We begin with an 80-residue minibinder set against a DUF4351 domain-containing protein from an unclassified Chamaesiphon. The binder's first strand pairs with a target strand, and its two helices rest against the target's helices. Every structure and binding outcome we look at is a computational prediction, and none has been measured.

Here is the target: MADYRLRVYRRFPQKRMVQVVIYLRPTDSPLAYETAFRLENLECRFNVVRIWEVEPEVFLATPGLLPYAVLSRTDAPEGMLRQVVSRLEELPNSASKNDLIAATSILGGLTLEGDTIRRVIRSEMMRESVIYQEIEQQGELKQAQFLILRQLNRRVGNLSLELETQVKALPLVRLDDLGEALLDFERVGDLVLWLDADLS

And here is the starting binder: GLSPDDKVLVHIMLLWSIDPDDPDLPSPEEREVLIRVMRQGSIELLGPPGYVFPFSLAADEDEEEEALEAAFEEAEELLR

This is the structural model for those sequences.
């Protein structure tokens, strides 16, 4: 924060700057309540927003901020998600709307299970929507990656970060193929050979 | 709030985790979506342009530097 403020001052010395830190997840850390950084001869002040304490109307009143309402203060996170998705569905189709729906899915994952998020989006939006299909595909991809990596660890042991990254880069169809092939794996070399054959 | 004629630079930091080693950090693609949404939504909320430099906890200093340079270029355009 302080380094960034000095860089802005060098470029725009006549402009006021407001700095805000938005905490997206509840934390017990006392850092979430501090509004200043201090050295002996320097103080940098900033504004802190703890999003779970913000009333949802702040975000719901501004269409561009709708996705962040899912993290706001509520006793009913699933109901808040339904309200957000319903309002997003009313917007004209656009690249901005696609971003808003994607952000809603990402942020909803901080408070809700993935199956719940997909169910709510399905019930509030048309099934034929390209956006709905993309969200469902991403959930399926992440679940497949988790399962395959678990099974690989059981079959061939811990994977290097490089191999784990290569597996995560596979499309869903190839992950399904790997799921069948790994049943015959006995060592990590079998995975390496399989991945190299796929790249040919 | 500020008047429409008092343009203010607004730097927003989205903090997903206080732990840089958190295994649940969003992917680079997910971070871009969240930053883009917050930036546009903040412009809608604040009215005439306050410029926004949102970022989550970065894993790579080179990516942060490139994002800062792009943000400065956009700020120069808005402040003309």

Binder residues 9, 11, 13 and 15 make backbone hydrogen bonds along the target from Arg16 to Leu24. The binder's first helix covers a largely hydrophobic patch around target Tyr68, Ala103 and Ile106, while its second lies along target Tyr4 to Phe12. Each round makes substitutions in the best binder so far, which we call the working design.

Round one is I12Y+L34K+R36K+L79F. Strand residue Ile12 touches target Ile22, and second-helix Leu79 touches target Phe12 and Lys15. On the first helix, Leu34 nestles against target Ala103, Ile106 and Leu107, and Arg36 pairs with target Asp99. This set, when placed in the working design, shifts predicted binding very unfavorably. No reliable pose emerges. Putting lysine's charge into a hydrophobic patch is one plausible cause.

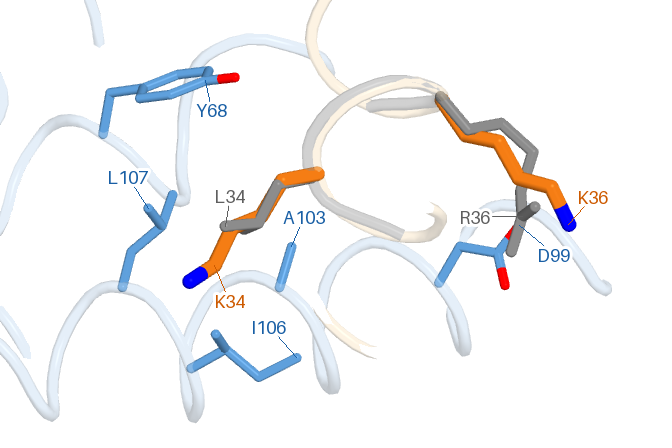
L34K and R36K are shown near target Tyr68, Asp99 and Ile106, with old side chains gray, new ones orange and target residues blue. Throughout, dashed lines are the polar contacts of just the one model drawn; the discussion ignores those that don't recur across predictions.

Round two is M13F+R36W+S42D+L45M. Binder Met13 lies against target Val21, while in the first helix Arg36 holds its salt bridge, Ser42 grazes target Leu65 and Leu45 rests on it. Should these substitutions be made, recognition of the target is expected to deteriorate sharply. The binder's placement becomes uncertain, perhaps because tryptophan cannot replace the salt bridge and aspartate puts charge beside a leucine.

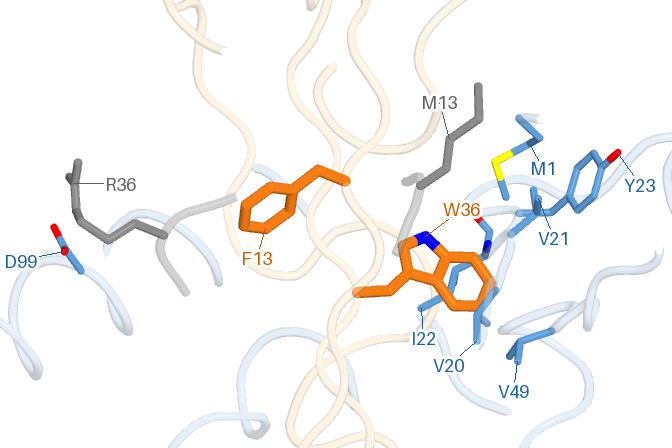
M13F and R36W are overlaid on the earlier pose, near target Val21, Tyr23 and Asp99.

Round three, L9I+L14F, changes the strand, where Leu9 touches target Phe12 and Met17, and Leu14 touches target Ile22 and Leu24. Looking at this pair, the predicted binding verdict is unfavorable. Ile9 adds contacts with target Val8 and Lys15, and Phe14 reaches target Tyr68, which loses its hydrogen bond to the backbone of binder Leu34. The larger ring may disturb the seating of the first helix.

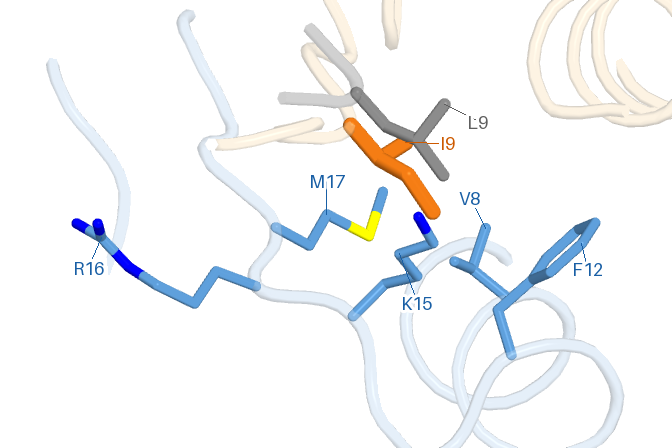
L9I is shown among target Val8, Phe12, Lys15 and Met17.

Round four is L14I+V33W, altering that same Leu14 and first-helix Val33, which meets target Ala103 and Ile106. The pair, when placed in the working design, unfavorably shifts computed binding. We get no trustworthy pose, but tryptophan may be too large for the space valine fills.

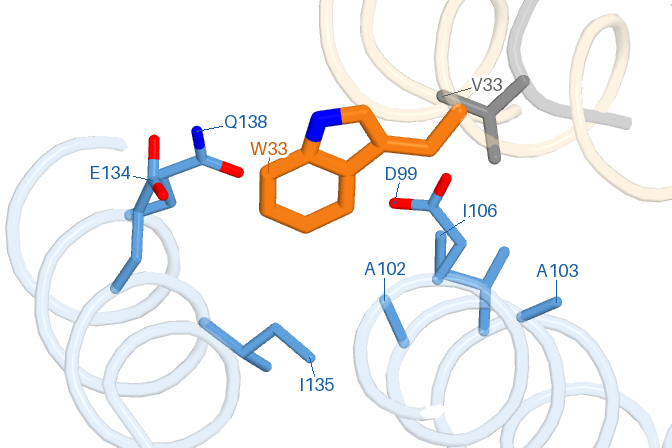
V33W is shown near target Ala102, Ala103 and Ile106.

Round five is V8Y+L15R, at opposite ends of the strand. Val8 touches target Arg16 and Val18, and Leu15 leans on target Tyr23. Should both be made, recognition is predicted to improve, and this becomes our working design. Tyr8 touches only target Arg16, while Arg15 keeps the backbone bonds and the contact with target Tyr23. Arginine can lie well against an aromatic ring, though the contacts do not explain the gain.

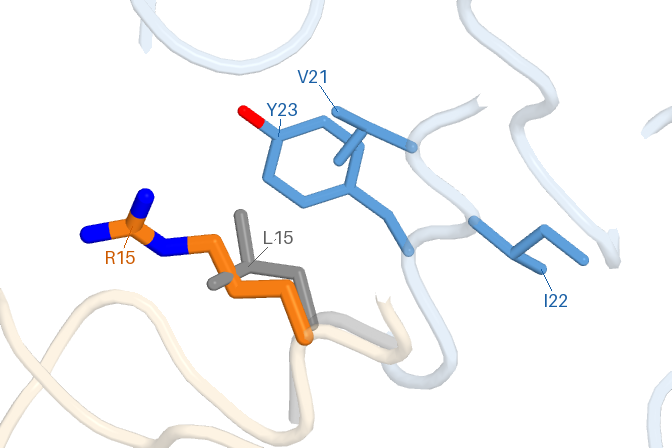
L15R is shown beside target Val21, Ile22 and Tyr23.

Round six, Y8L+E30D, replaces the new tyrosine and first-helix Glu30, which touches target Ile106 and pairs with target Lys142. Looking at these, the computed verdict is about neutral, so neither is kept. Leu8 restores contact with target Val18, and Asp30 loses the salt bridge. Unless the effects cancel, neither the ring nor that bridge seems essential.

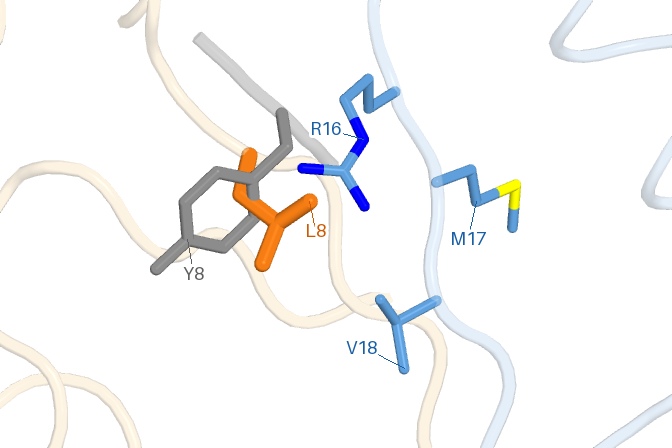
Y8L is shown beside target Arg16, Met17 and Val18.

Round seven is L9G+R36I+L45F+E76R. Binder Leu9 now touches target Lys15 and Met17, Leu45 covers target Leu65, and Arg36 and second-helix Glu76 pair with target Asp99 and Arg11, respectively. Placed in the working design, these shift modelled binding strongly for the worse. No dependable pose remains. Glycine probably loosens the strand, and neither salt bridge can form with the new side chains.

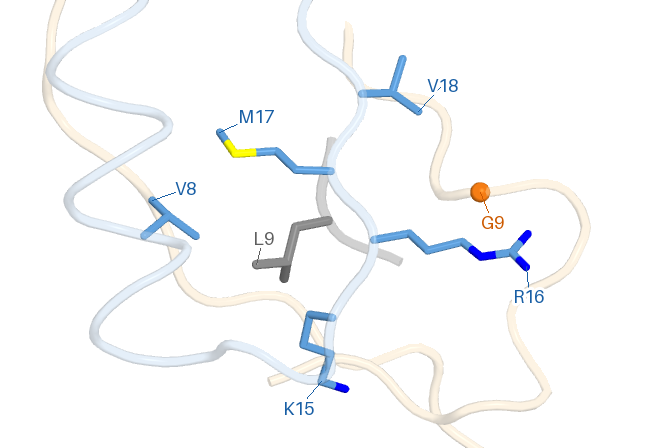
L9G is overlaid on the earlier pose, near target Val8, Lys15 and Met17.

Round eight is H11Q+E30D+L34A+R36L. Strand residue His11 touches target Tyr4 and Met17 and hydrogen-bonds to target Gln19. On the first helix, Glu30 and Leu34 meet target Ile106, and Arg36 meets target Asp99. Should all four be changed, predicted recognition deteriorates greatly, leaving the pose unresolved. Since E30D appears tolerable in round six, suspicion falls on the others, including the hollow alanine might leave.

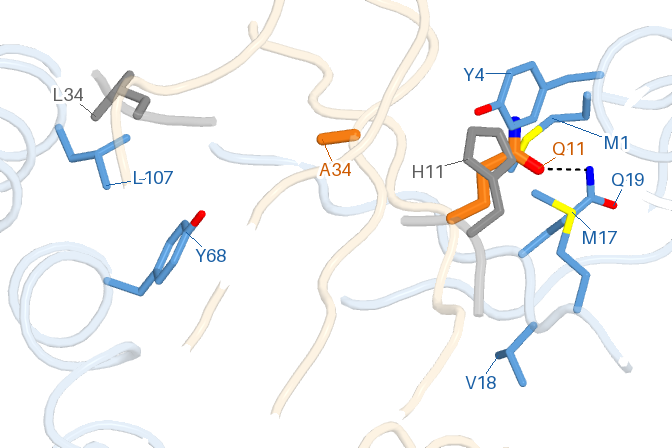
H11Q and L34A are shown with target Tyr4, Gln19, Tyr68 and Leu107.

Round nine is D5E+V37A+L68F+E76M. Loop residue Asp5 brushes target Lys15, and first-helix Val37 sits among target Pro67, Tyr68, Asp99, Leu100 and Ala103. On the second helix, Leu68 meets target Tyr4 and Glu76 meets target Arg11. Looking at this set, the predicted verdict is strongly unfavorable. The new contacts are unclear, but alanine may underfill the pocket, and methionine gives up a charge pair.

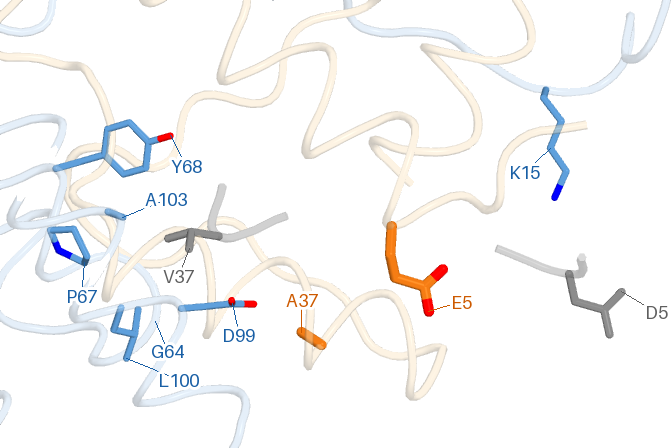
V37A and D5E are overlaid on the earlier pose, with target Lys15, Pro67, Tyr68 and Leu100.

Round ten is M13Y+V37W. Binder Met13 now touches target Met1, and Val37 occupies the pocket we just saw. The pair, when placed in the working design, shifts computed binding very unfavorably, and no clear pose is found. The pocket may suit something near valine's size, although neither alanine nor tryptophan has been tried alone.

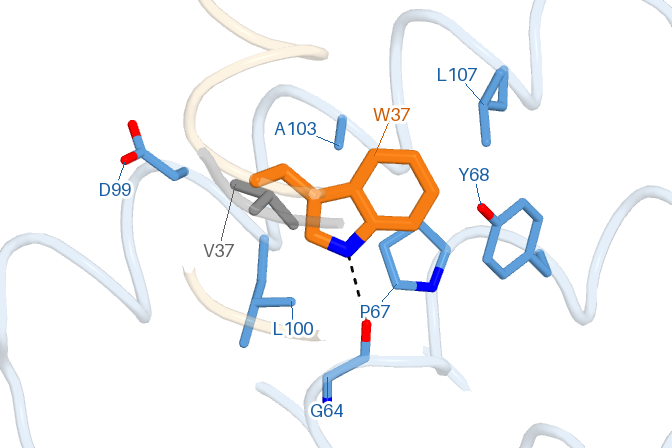
V37W is shown among target Pro67, Tyr68, Leu100 and Ala103.

Round eleven is R15V+E44R+F53W+L79K. Binder Arg15 lies on target Tyr23, second-strand Phe53 on target Tyr4, and Leu79 on target Phe12. First-helix Glu44 touches target Thr62 and hydrogen-bonds to the backbone of target Gly64. Should these be made, recognition is expected to deteriorate severely. The binder cannot be placed reliably. One possible reason is that arginine cannot accept a hydrogen bond as glutamate does.

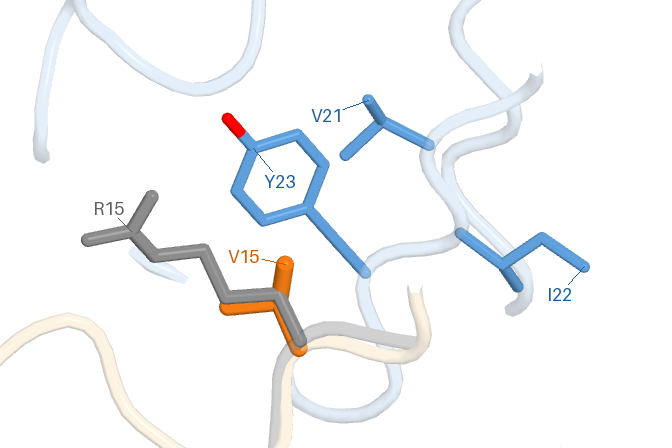
R15V is shown beside target Val21, Ile22 and Tyr23.

Round twelve is L14F+E44D. Binder Leu14 rests on target Ile22, and Glu44 reaches target Gly64. Looking at this pair, the modelled verdict is strongly unfavorable. Asp44 loses the hydrogen bond, presumably through shorter reach. Phe14 again meets target Tyr68, binder Leu34 again loses its bond there, and binder Val37 leaves target Pro67 and Tyr68. The echo of round three suggests that the ring displaces the helix.

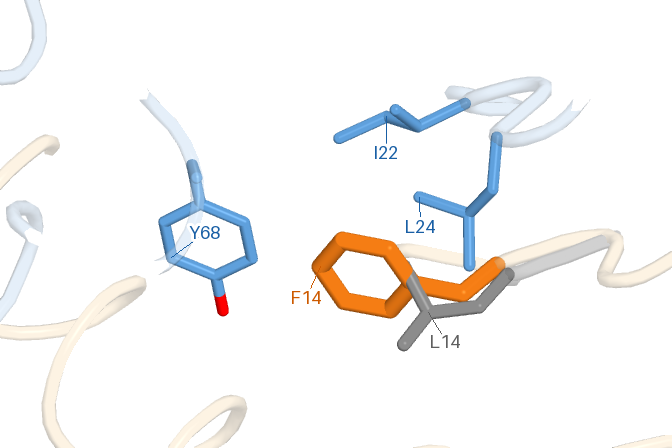
L14F is shown with target Ile22, Leu24 and Tyr68.

Round thirteen is D22E+F53W. Loop residue Asp22 pairs with target Arg25, and Phe53 touches target Tyr4. Placed in the working design, these leave predicted binding about where it was, and are not carried forward. Glu22 keeps the salt bridge, Trp53 has no lasting contact, and binder His11 loses its bond to target Gln19. Those lost contacts may matter little.

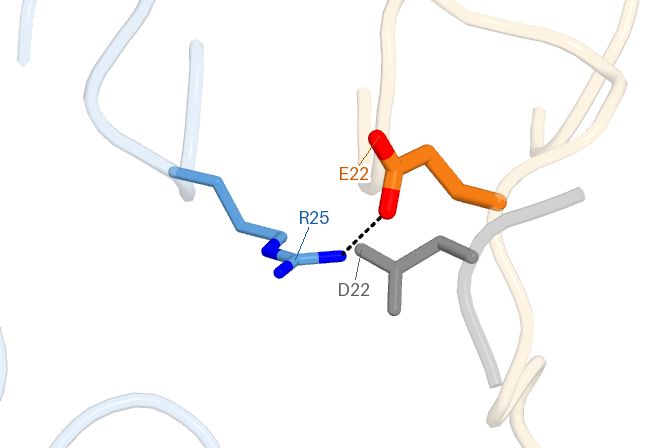
D22E is shown beside target Arg25.

Round fourteen is K7E+L45T. Loop residue Lys7 skims target Arg16, and Leu45 covers target Leu65. Should both be made, recognition is predicted to deteriorate. Yet Glu7 gains a salt bridge to target Lys15 and a backbone bond to target Arg16, and Thr45 hydrogen-bonds to target Thr62. These polar gains may not repay the lost hydrophobic contact.

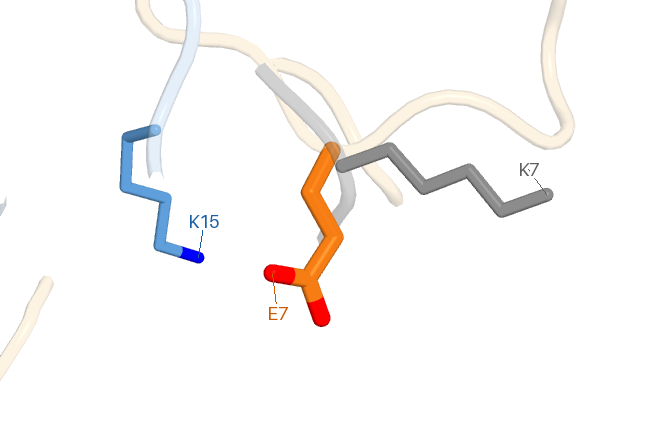
K7E is shown beside target Lys15.

Round fifteen is R15M+E69Y. Binder Arg15 lies against target Tyr23, and second-helix Glu69 pairs with target Arg7. Looking at these, the computed verdict is unfavorable. Met15 keeps the same contacts, while Tyr69 touches and hydrogen-bonds to target Arg7. The cost could come from losing the charge pair, the binder's arginine, or both.

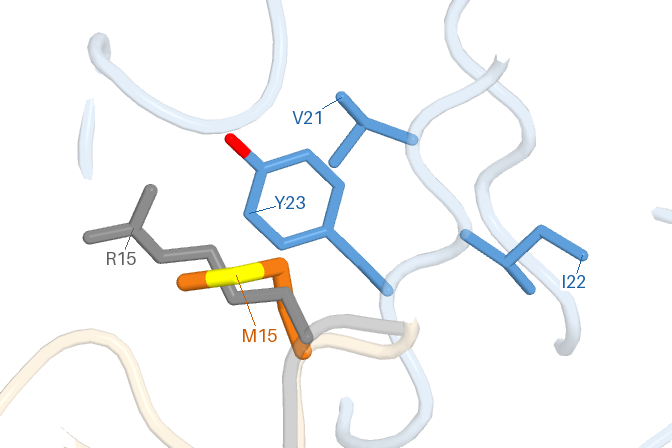
R15M is shown beside target Val21, Ile22 and Tyr23.

Round sixteen, W16G+I18F, changes the loop after the strand. Trp16 covers target Ile106 and Leu110, and Ile18 touches target Thr27 and Leu31. The pair, when placed in the working design, unfavorably shifts modelled binding. Neither new residue holds a contact, and binder Val37 slips from target Pro67 and Tyr68. The tryptophan may help seat the neighboring helix.

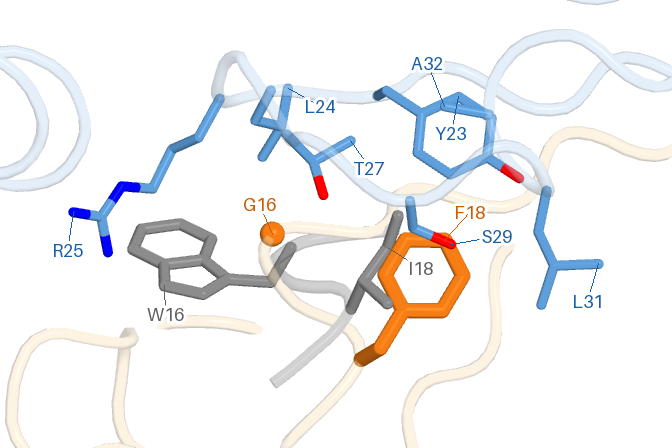
I18F and W16G are shown near target Tyr23, Thr27 and Leu31.

Round seventeen is S17E+I18P+D19P+P54T. Ile18 has the contacts just described, while its loop neighbors Ser17 and Asp19, and second-strand Pro54, have no regular target partner. Should these be made, recognition is predicted to improve greatly, and all four enter the working design. Glu17 meets target Tyr23 and makes a backbone hydrogen bond to target Arg25, which Pro19 rests against and Pro18 grazes. Thr54 brushes target Tyr4, and binder Glu61 and Glu64 reach target Leu31 and Met1. The prolines may stiffen the loop in a useful shape, but no single substitution can take the credit.

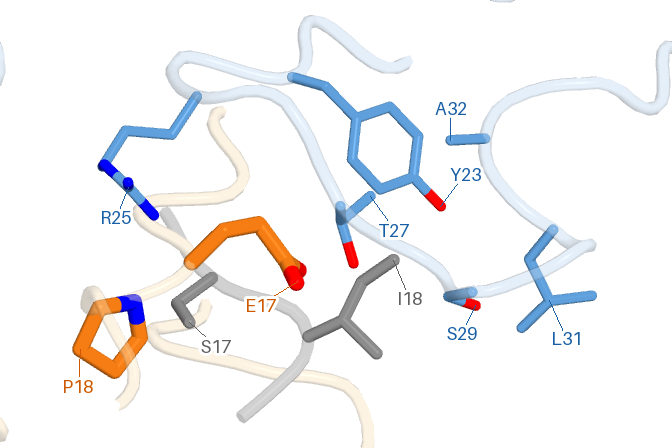
S17E and I18P are shown near target Tyr23, Arg25 and Thr27.

Round eighteen is A71E+R80Y. Second-helix Ala71 sits against target Tyr4, and the binder's terminal Arg80 has no stable target contact. Looking at this pair, the predicted verdict is strongly unfavorable. Glu71 only skims target Tyr4, Tyr80 finds no partner, and binder Asp6 and Lys7 lose backbone bonds to target Lys15 and Arg16. A larger, charged side chain may fit poorly at position 71 and shift the binder.

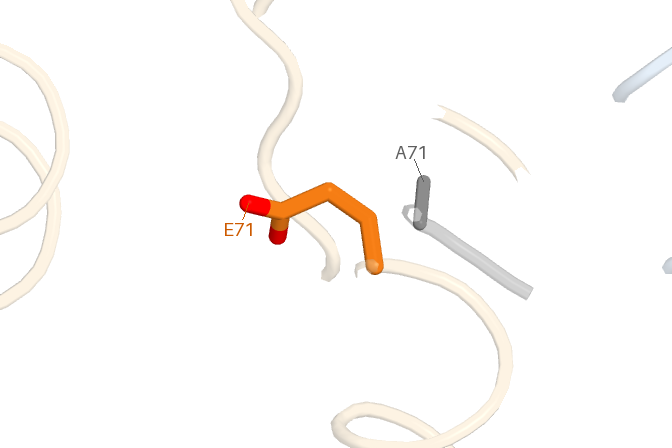
A71E is shown with the old binder overlaid on the new pose.

Our best design is therefore the one from round seventeen, carrying V8Y+L15R+S17E+I18P+D19P+P54T. It is predicted to bind far better than the start, with a confidently modelled interface.

Here is its sequence: GLSPDDKYLVHIMLRWEPPPDDPDLPSPEEREVLIRVMRQGSIELLGPPGYVFTFSLAADEDEEEEALEAAFEEAEELLR

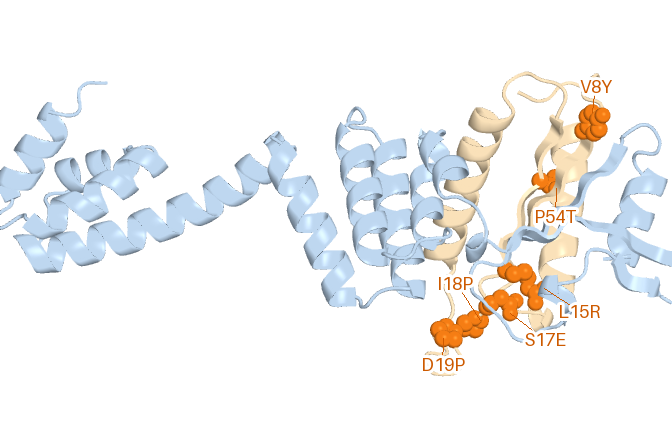
The whole final complex is shown with the target pale blue, the binder pale orange and side chains that differ from the start as orange spheres.

So what does this target want? Because the substitutions come in groups, our answer for each position is an inference. The predictions favor a binder strand paired through positions 9, 11, 13 and 15, with leucine at 14 and arginine at 15 beside target Tyr23. After it, they favor tryptophan at 16 and a Glu-Pro-Pro loop against target Tyr23 and Arg25.

On the binder's first helix, they favor aliphatic side chains of matched size, namely Val33, Leu34, Val37 and Leu45, flanked by Arg36 for target Asp99 and Glu44 for target Gly64. On the second, they favor a small Ala71 and hydrophobic Leu68 and Leu79, with Glu69 and Glu76 facing target Arg7 and Arg11. Binder positions 8, 22, 30 and 53 appear more forgiving.

The predictions disfavor aromatic bulk at binder positions 13, 14, 33 and 37, charge at 34 and 71, glycine at 9 and 16, and shorter side chains at 44 and 45. They also caution against gaining new contacts at the expense of the first helix's hydrophobic fit.